The target is a bAvd-like domain-containing protein from the Patescibacteria group, and the sequence used here may be just one domain of it. The binding site is a helical surface rich in lysine and arginine, interspersed with tyrosines, a few small or aliphatic residues and a glutamate.

Target sequence: MIDQLIIFQKIYDLYLYTHRMVARFPKAQRFLLSNALLKTNMEMIRLTVIANSKPDRRAEQKKISVNLDLFRVYVRVAKDVGFLSIKKYGVVAEKINEIGRLLNAWMRVSRL

The binder is an antibody Fv with heavy-chain (HC) and light-chain (LC) variable domains, each numbered sequentially from its first residue.

Starting design: VH: QVQLQQSGAELSKPGASVKMSCKASGYIFTEYAIHWIKQRPGQGLEWIGYILPEIGATEYNQNFKDKATLTADKSSSTAYMELSSLTSEDSAVYYCARGSYYFAYWGQGTTLTVSS VL: DIQLTQSPSSLAVSAGDNVTMSCKSSQSLFDEDAQKDALAWYQQKPGQSPKLLIYWASTRYSGVPDRFTGSGSGTDFTLTISRVQVEDLAIYYCHQYLDLDTFGGGTKLEIK

Backbone model:
Amino acid sequence: MIDQLIIFQKIYDLYLYTHRMVARFPKAQRFLLSNALLKTNMEMIRLTVIANSKPDRRAEQKKISVNLDLFRVYVRVAKDVGFLSIKKYGVVAEKINEIGRLLNAWMRVSRL
Amino acid sequence: QVQLQQSGAELSKPGASVKMSCKASGYIFTEYAIHWIKQRPGQGLEWIGYILPEIGATEYNQNFKDKATLTADKSSSTAYMELSSLTSEDSAVYYCARGSYYFAYWGQGTTLTVSS
Amino acid sequence: DIQLTQSPSSLAVSAGDNVTMSCKSSQSLFDEDAQKDALAWYQQKPGQSPKLLIYWASTRYSGVPDRFTGSGSGTDFTLTISRVQVEDLAIYYCHQYLDLDTFGGGTKLEIK
Repeated sequence: MIDQLIIFQKIYDLYLYTHRMVARFPKAQRFLLSNALLKTNMEMIRLTVIANSKPDRRAEQKKISVNLDLFRVYVRVAKDVGFLSIKKYGVVAEKINEIGRLLNAWMRVSRL
Repeated sequence: QVQLQQSGAELSKPGASVKMSCKASGYIFTEYAIHWIKQRPGQGLEWIGYILPEIGATEYNQNFKDKATLTADKSSSTAYMELSSLTSEDSAVYYCARGSYYFAYWGQGTTLTVSS
Repeated sequence: DIQLTQSPSSLAVSAGDNVTMSCKSSQSLFDEDAQKDALAWYQQKPGQSPKLLIYWASTRYSGVPDRFTGSGSGTDFTLTISRVQVEDLAIYYCHQYLDLDTFGGGTKLEIK
């Protein structure tokens, strides 16, 4: 079951967190950056589901990695333009780093 | 295992500066914030500030903005705090701690004594 | 600035007693992004560094005995120690991490 996969749980939780976070962005300036954050996170959810359904999942895992890197960049942009405090940036960065470690572990096991 | 190893006790004179260190091991240093906390003898905990080593960003308690300077060296996985213009009020134990929210890992503390 | 007021400042009890101590915040500690109250409790034994007991108001940190219970929400928080033992002699601090960081003044627990 996809629900038992730890990395899926963390990506799903990140989406819920992000959904609440972008709701607090200044309304007049949020639409492009908020959409980028949510869309990138939704794509990671989609790719994790696909990767879990197949024996050869390396292509999907690489795409998850790319989307995680993009998400990190967009979170930093949000901090640099003043939508996120330095503390909130650090909190989200820790969540991203945890997912990155889980993805790396998943990729290592999948090669075997 | 996560460890924060702090530098040894310091004895300083009023008006001087001191720089103490917090060496991290057992995790990727740039992935977590490092906080600094002051505790004067027989008194409570007072938050000083934090640094995000990845980007060098800092935030300070207003009471420490002109007192403390936080830096980090990624290559040695070490965070630093420099205290300037020392007075007897700066005599305390100083802790470093890891976390963006709550502090699960603490250093052993560095004792600073400022004597005339 | 969020201020934390702990009470009582000290108390002395017999081993086996149940103990309750309070931490009150000048404003709500509810983190809208995390959907949790941003409050932690620490134990500091004489000559030692503080140790994390409770985070997110009620979540017990790994390895902490279940006789330590955190409760409360919003502005009012409580640490309860059931069947107090001699090794529980310490000062207990609350810590808010919603907006920067603040510690309460501490509650000293003595065992008769």

Nothing here is measured in a lab: every structure and every effect is a computed prediction. Each trial mutates the parent sequence, meaning the best design so far, and is compared with it.

At the start, the HC loops cover target residues I86 to E94 and reach K79, N97 and R101. LC CDR1 faces target Y17, R20, M21, R24 and K88, while LC CDR3 meets target K87.

Trial 1 makes LC Q35->L in CDR1, and the mutant is predicted to bind more tightly. Both glutamine and leucine rest against target R20. Arginine has a nonpolar stalk beneath its charged tip, which may suit leucine better than a polar amide. The mutation joins the parent sequence.

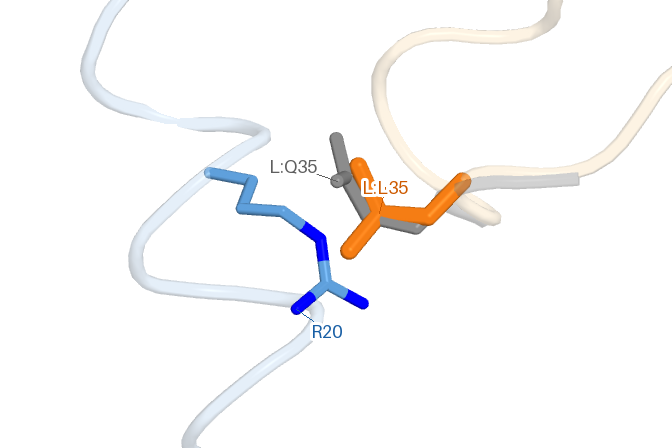
LC Q35->L beside target R20, with the old side chain in gray, the new one in orange and target residues in blue. Each close-up shows one of several predicted models, with close polar atoms joined by dashes; a bond that most other predictions lack is treated as absent in the text.

Trial 2, LC D101->S in CDR3, is strongly disfavored by the calculation. The aspartate forms a salt bridge with target K87, which neutral serine cannot replace. The mutant has no reliable modelled binding position, so its contacts cannot be read, but the loss suggests that K87 needs an acidic partner. The aspartate stays.

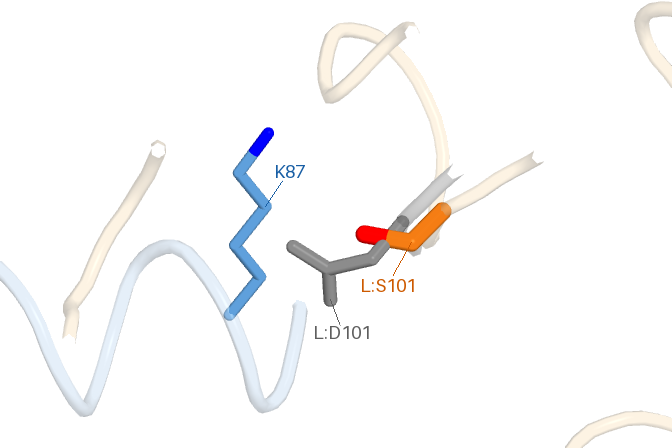
LC D101->S near target K87.

In trial 3, HC L52->W in CDR2 is predicted to destabilize the complex greatly. Leucine lies across target I86, Y89 and G90. Tryptophan keeps the latter two but trades I86 for A93 and E94. Nearby, HC E54 loses its hydrogen bond to target Y89, and HC I55 loses contact with target R76. The large ring probably crowds its neighbors out of place. Leucine is retained.

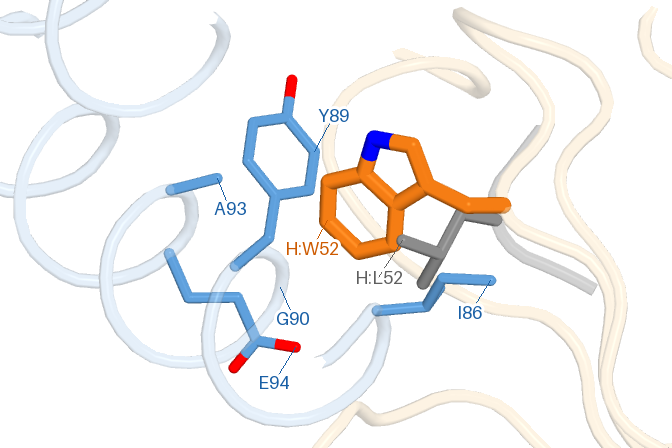
HC L52->W with target I86, Y89, G90, A93 and E94.

Trial 4 introduces HC Y101->D in CDR3, which is predicted to stabilize the complex. The tyrosine leans on target V91, whereas the aspartate forms a salt bridge with target K87. The backbone of HC S100 also gains a hydrogen bond to that lysine. These polar contacts appear to be worth more than the lost aromatic packing, and the mutation is carried forward.

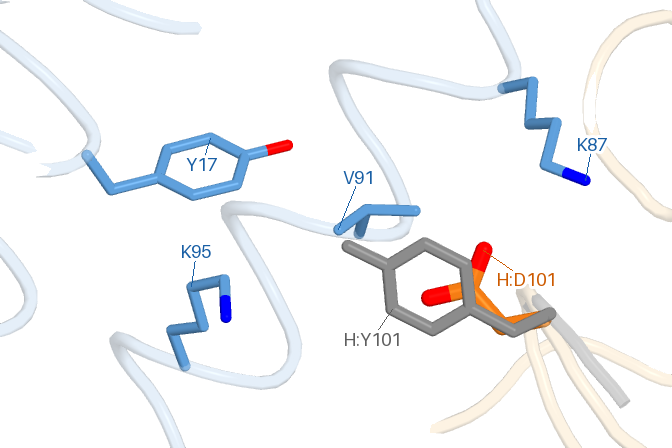
HC Y101->D with target Y17, K87, V91 and K95.

Trial 5 combines HC Y32->F, LC E32->Q and LC A34->D, all in CDR1 loops, and predicted binding is essentially unchanged. Phenylalanine still packs against target E94 but lacks the hydroxyl that bonds to target R101. LC residue 32 only grazes target R20 and R24, before and after. Where LC A34 merely brushes target Y17, aspartate packs against it and forms a salt bridge with target K95. HC S100 also gains a hydrogen bond to the backbone of target G90. Gains and losses may cancel, and none of the three mutations is kept.

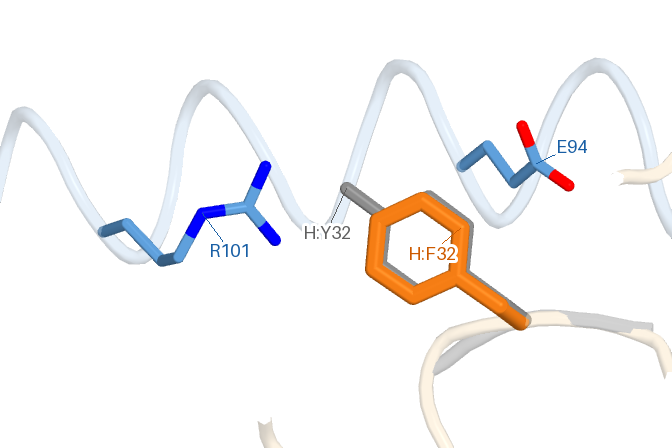
HC Y32->F with target E94 and R101.

Trial 6 combines HC F29->L, HC E54->D and LC A34->D, a set that is favored by the calculation. HC residue 29, in CDR1, makes no lasting target contact in either form. In CDR2, the shorter HC D54 preserves the hydrogen bond to target Y89. LC D34 again engages target Y17 and K95, and the backbone of HC A33 gains a hydrogen bond to target E94. The new salt bridge is a plausible contributor, but this trial cannot divide the credit. All three mutations enter the parent sequence.

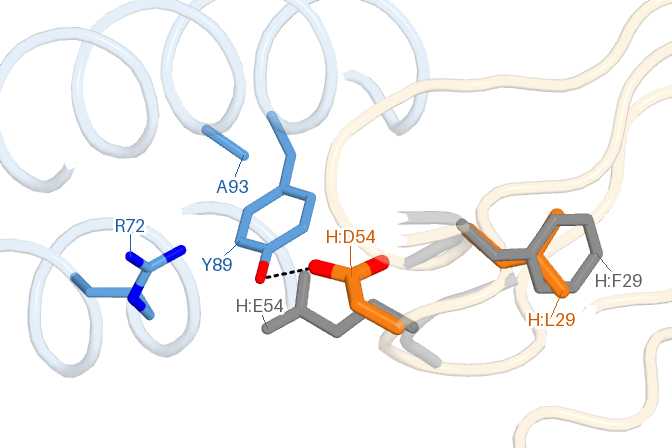
HC E54->D and HC F29->L with target R72, Y89 and A93.

With LC D34->R in trial 7, the antibody is predicted to bind much more weakly. Arginine touches target Y17 and V91 but puts a positive charge close to target K95, the aspartate's former partner. The antibody shifts on the target, and three contacts disappear: HC A33 with target E94, LC D31 with target K88, and LC D33 with target M21. Charge repulsion, perhaps aided by extra bulk, is the likely cause. Aspartate remains.

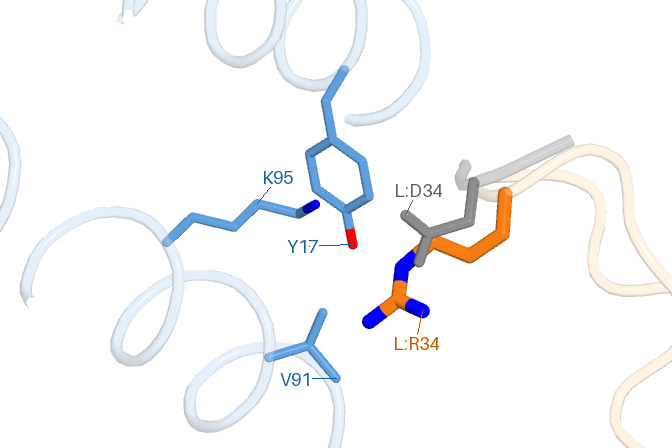
LC D34->R with target Y17, V91 and K95.

Trial 8, HC S100->Y in CDR3, is predicted to be very harmful. Serine packs against target V91 and bonds to target E94 through both backbone and side chain. Tyrosine keeps a backbone bond to target K87 and spreads over G90, V91 and E94, but loses both bonds to E94. A small hydroxyl side chain seems to fit where a ring cannot make the same bonds. Serine is kept.

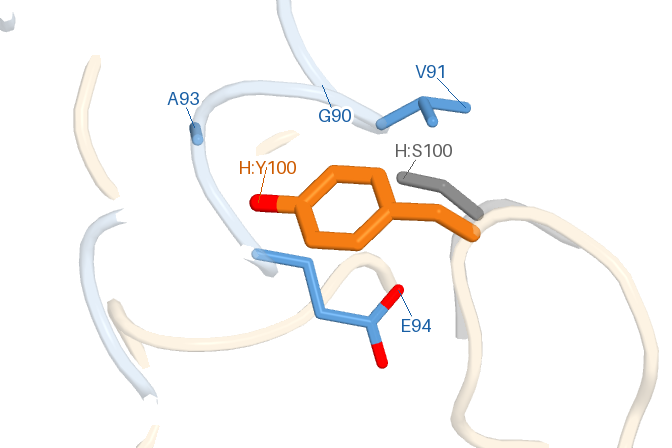
HC S100->Y with target G90, V91, A93 and E94.

In trial 9, HC Y50->L in CDR2 is predicted to be harmless, though no improvement. Tyrosine packs against target I86 and K87 and bonds to the K87 backbone, while leucine keeps only the K87 packing. Hydrogen bonds from HC A33, D54 and S100 also go. In exchange, target K87 regains a backbone bond from LC L100 and a salt bridge with LC D101, both present in the starting design but missing from the parent sequence. This exchange may explain the even result. Tyrosine stays.

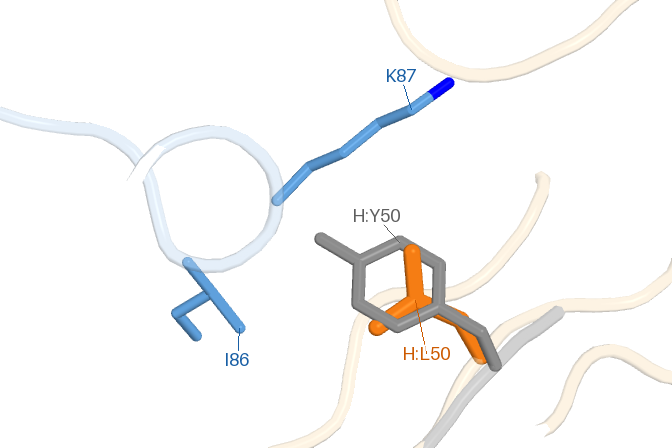
HC Y50->L with target I86 and K87.

Trial 10 brings together HC Y50->N, HC I55->L and HC S100->E, and the calculation heavily disfavors them. Asparagine makes no stable target contact, and leucine keeps target R76 and Y89 but misses K79. Glutamate packs against target G90, V91 and E94 without serine's hydrogen bonds, bringing one acid near another. The bond from HC A33 to target E94 is lost too. The change at HC 100 echoes trial 8, but any of the three could contribute. The set is discarded.

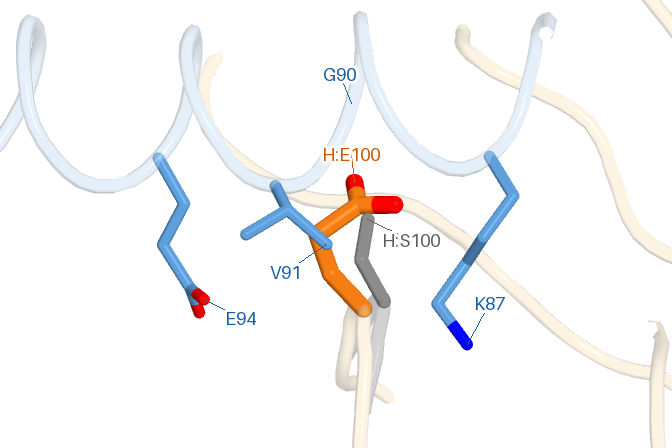
HC S100->E with target K87, G90, V91 and E94.

For HC E59->R in CDR2, trial 11 predicts about the same binding. Both side chains pack against target I86, and neither forms a salt bridge. Charge probably matters little here because the contact relies on the hydrocarbon portion of the side chain. The parent sequence keeps glutamate.

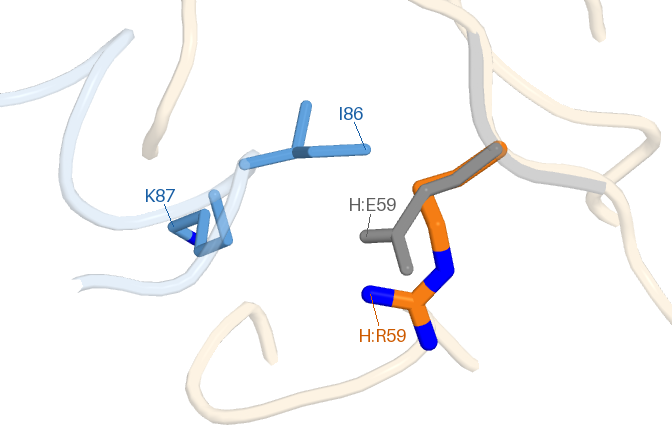
HC E59->R with target I86 and K87.

Trial 12 makes HC L52->R, HC I55->V and HC G99->I, which together are predicted to destabilize the complex severely. Arginine retains target I86, Y89 and G90 and adds a salt bridge with E94. Valine keeps isoleucine's contacts with target R76, K79 and Y89. In CDR3, glycine is just within reach of target E94, while isoleucine has no persistent contact. Further off, HC E31 lets go of target N97, and HC Y32 loses its bond to target R101. Replacing glycine may distort the loop and disturb CDR1, though no variant isolates this. None of the mutations is adopted.

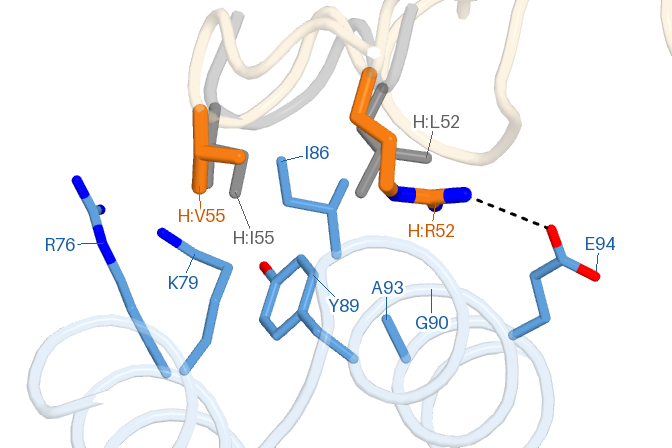
HC L52->R and HC I55->V with target R76, K79, I86, Y89, G90, A93 and E94.

In trial 13, a design carrying HC Y32->N, HC S100->Q and LC D34->M is predicted to bind far more weakly. Asparagine bonds to target E94 but gives up R101. Glutamine packs against target G90, V91 and E94 and bonds to the G90 backbone, without serine's bonds to K87 and E94. Methionine keeps target Y17 but cannot form the K95 salt bridge. HC E31 also loses target N97, and HC A33 loses target E94. With so many polar contacts gone, no single mutation can be blamed. The parent sequence stands.

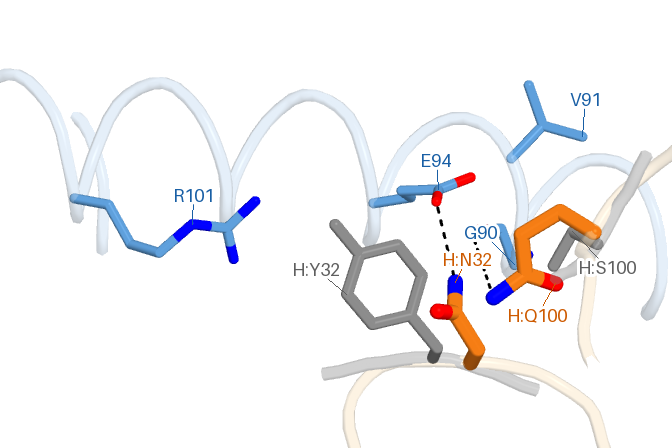
HC S100->Q and HC Y32->N with target G90, V91, E94 and R101.

Trial 14, LC D31->E in CDR1, is neutral in the calculation. Either acid forms a salt bridge with target K88, whose flexible side chain can presumably accommodate the added length. Aspartate is retained.

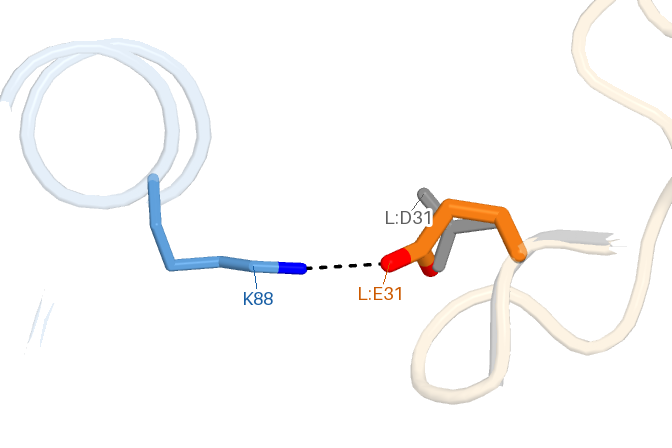
LC D31->E beside target K88.

Trial 15 makes HC L52->R alone, which is predicted to be harmful. Arginine again forms a salt bridge with target E94, but of leucine's packing partners it keeps only G90. HC A33 loses its bond to target E94, and HC I55 loses target K79. The salt bridge apparently does not repay these losses. The drop is smaller than in trial 12, suggesting that the other mutations there add to the damage. Leucine stays.

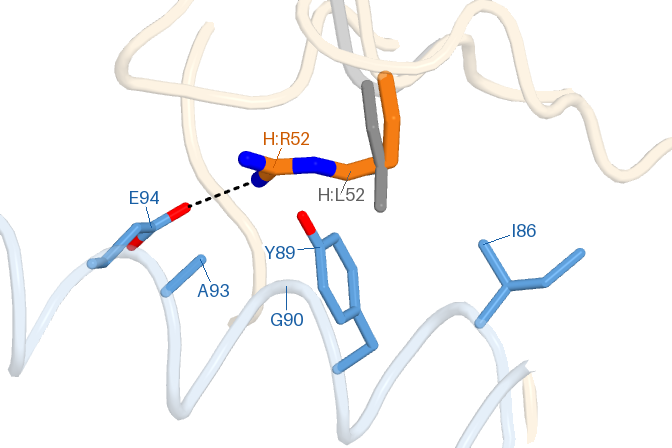
HC L52->R with target I86, Y89, G90, A93 and E94.

The best design overall comes from trial 6 and carries HC F29->L, HC E54->D, HC Y101->D, LC A34->D and LC Q35->L. It is predicted to bind far more tightly than the starting design, with a confidently modelled interface.

Final design: VH: QVQLQQSGAELSKPGASVKMSCKASGYILTEYAIHWIKQRPGQGLEWIGYILPDIGATEYNQNFKDKATLTADKSSSTAYMELSSLTSEDSAVYYCARGSDYFAYWGQGTTLTVSS VL: DIQLTQSPSSLAVSAGDNVTMSCKSSQSLFDEDDLKDALAWYQQKPGQSPKLLIYWASTRYSGVPDRFTGSGSGTDFTLTISRVQVEDLAIYYCHQYLDLDTFGGGTKLEIK

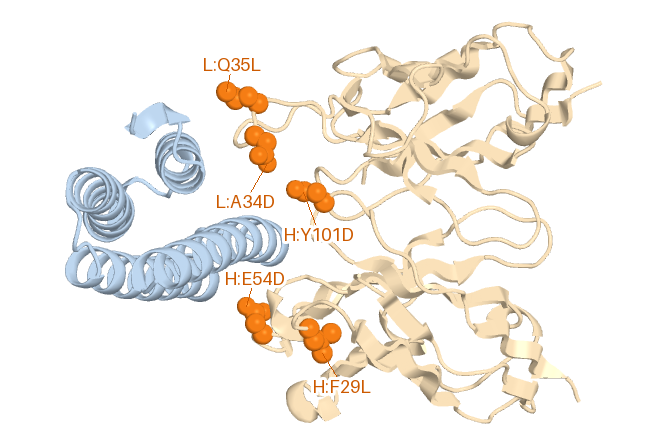
The final complex, with the target in pale blue, the binder in pale orange and side chains that differ from the start as orange spheres.

Against this target, the predictions favor acids placed opposite its basic residues: HC D101 at K87, LC D34 at K95, and either aspartate or glutamate at LC 31 for K88. In the final model, LC E32 and D33 also pair with target R24, and HC E31 with target R101. LC D101 is best left acidic, although its salt bridge is absent from that model.

Between these charges, the predictions favor modestly sized side chains: leucine at HC 52 over target I86, Y89 and G90, leucine at LC 35 against target R20, and serine at HC 100 to bond with target E94. HC 50 tolerates leucine and HC 59 tolerates arginine. The changes to avoid are a positive charge facing target K95, larger residues at HC 52 or HC 100, and a new salt bridge that comes at the cost of existing packing and hydrogen bonds.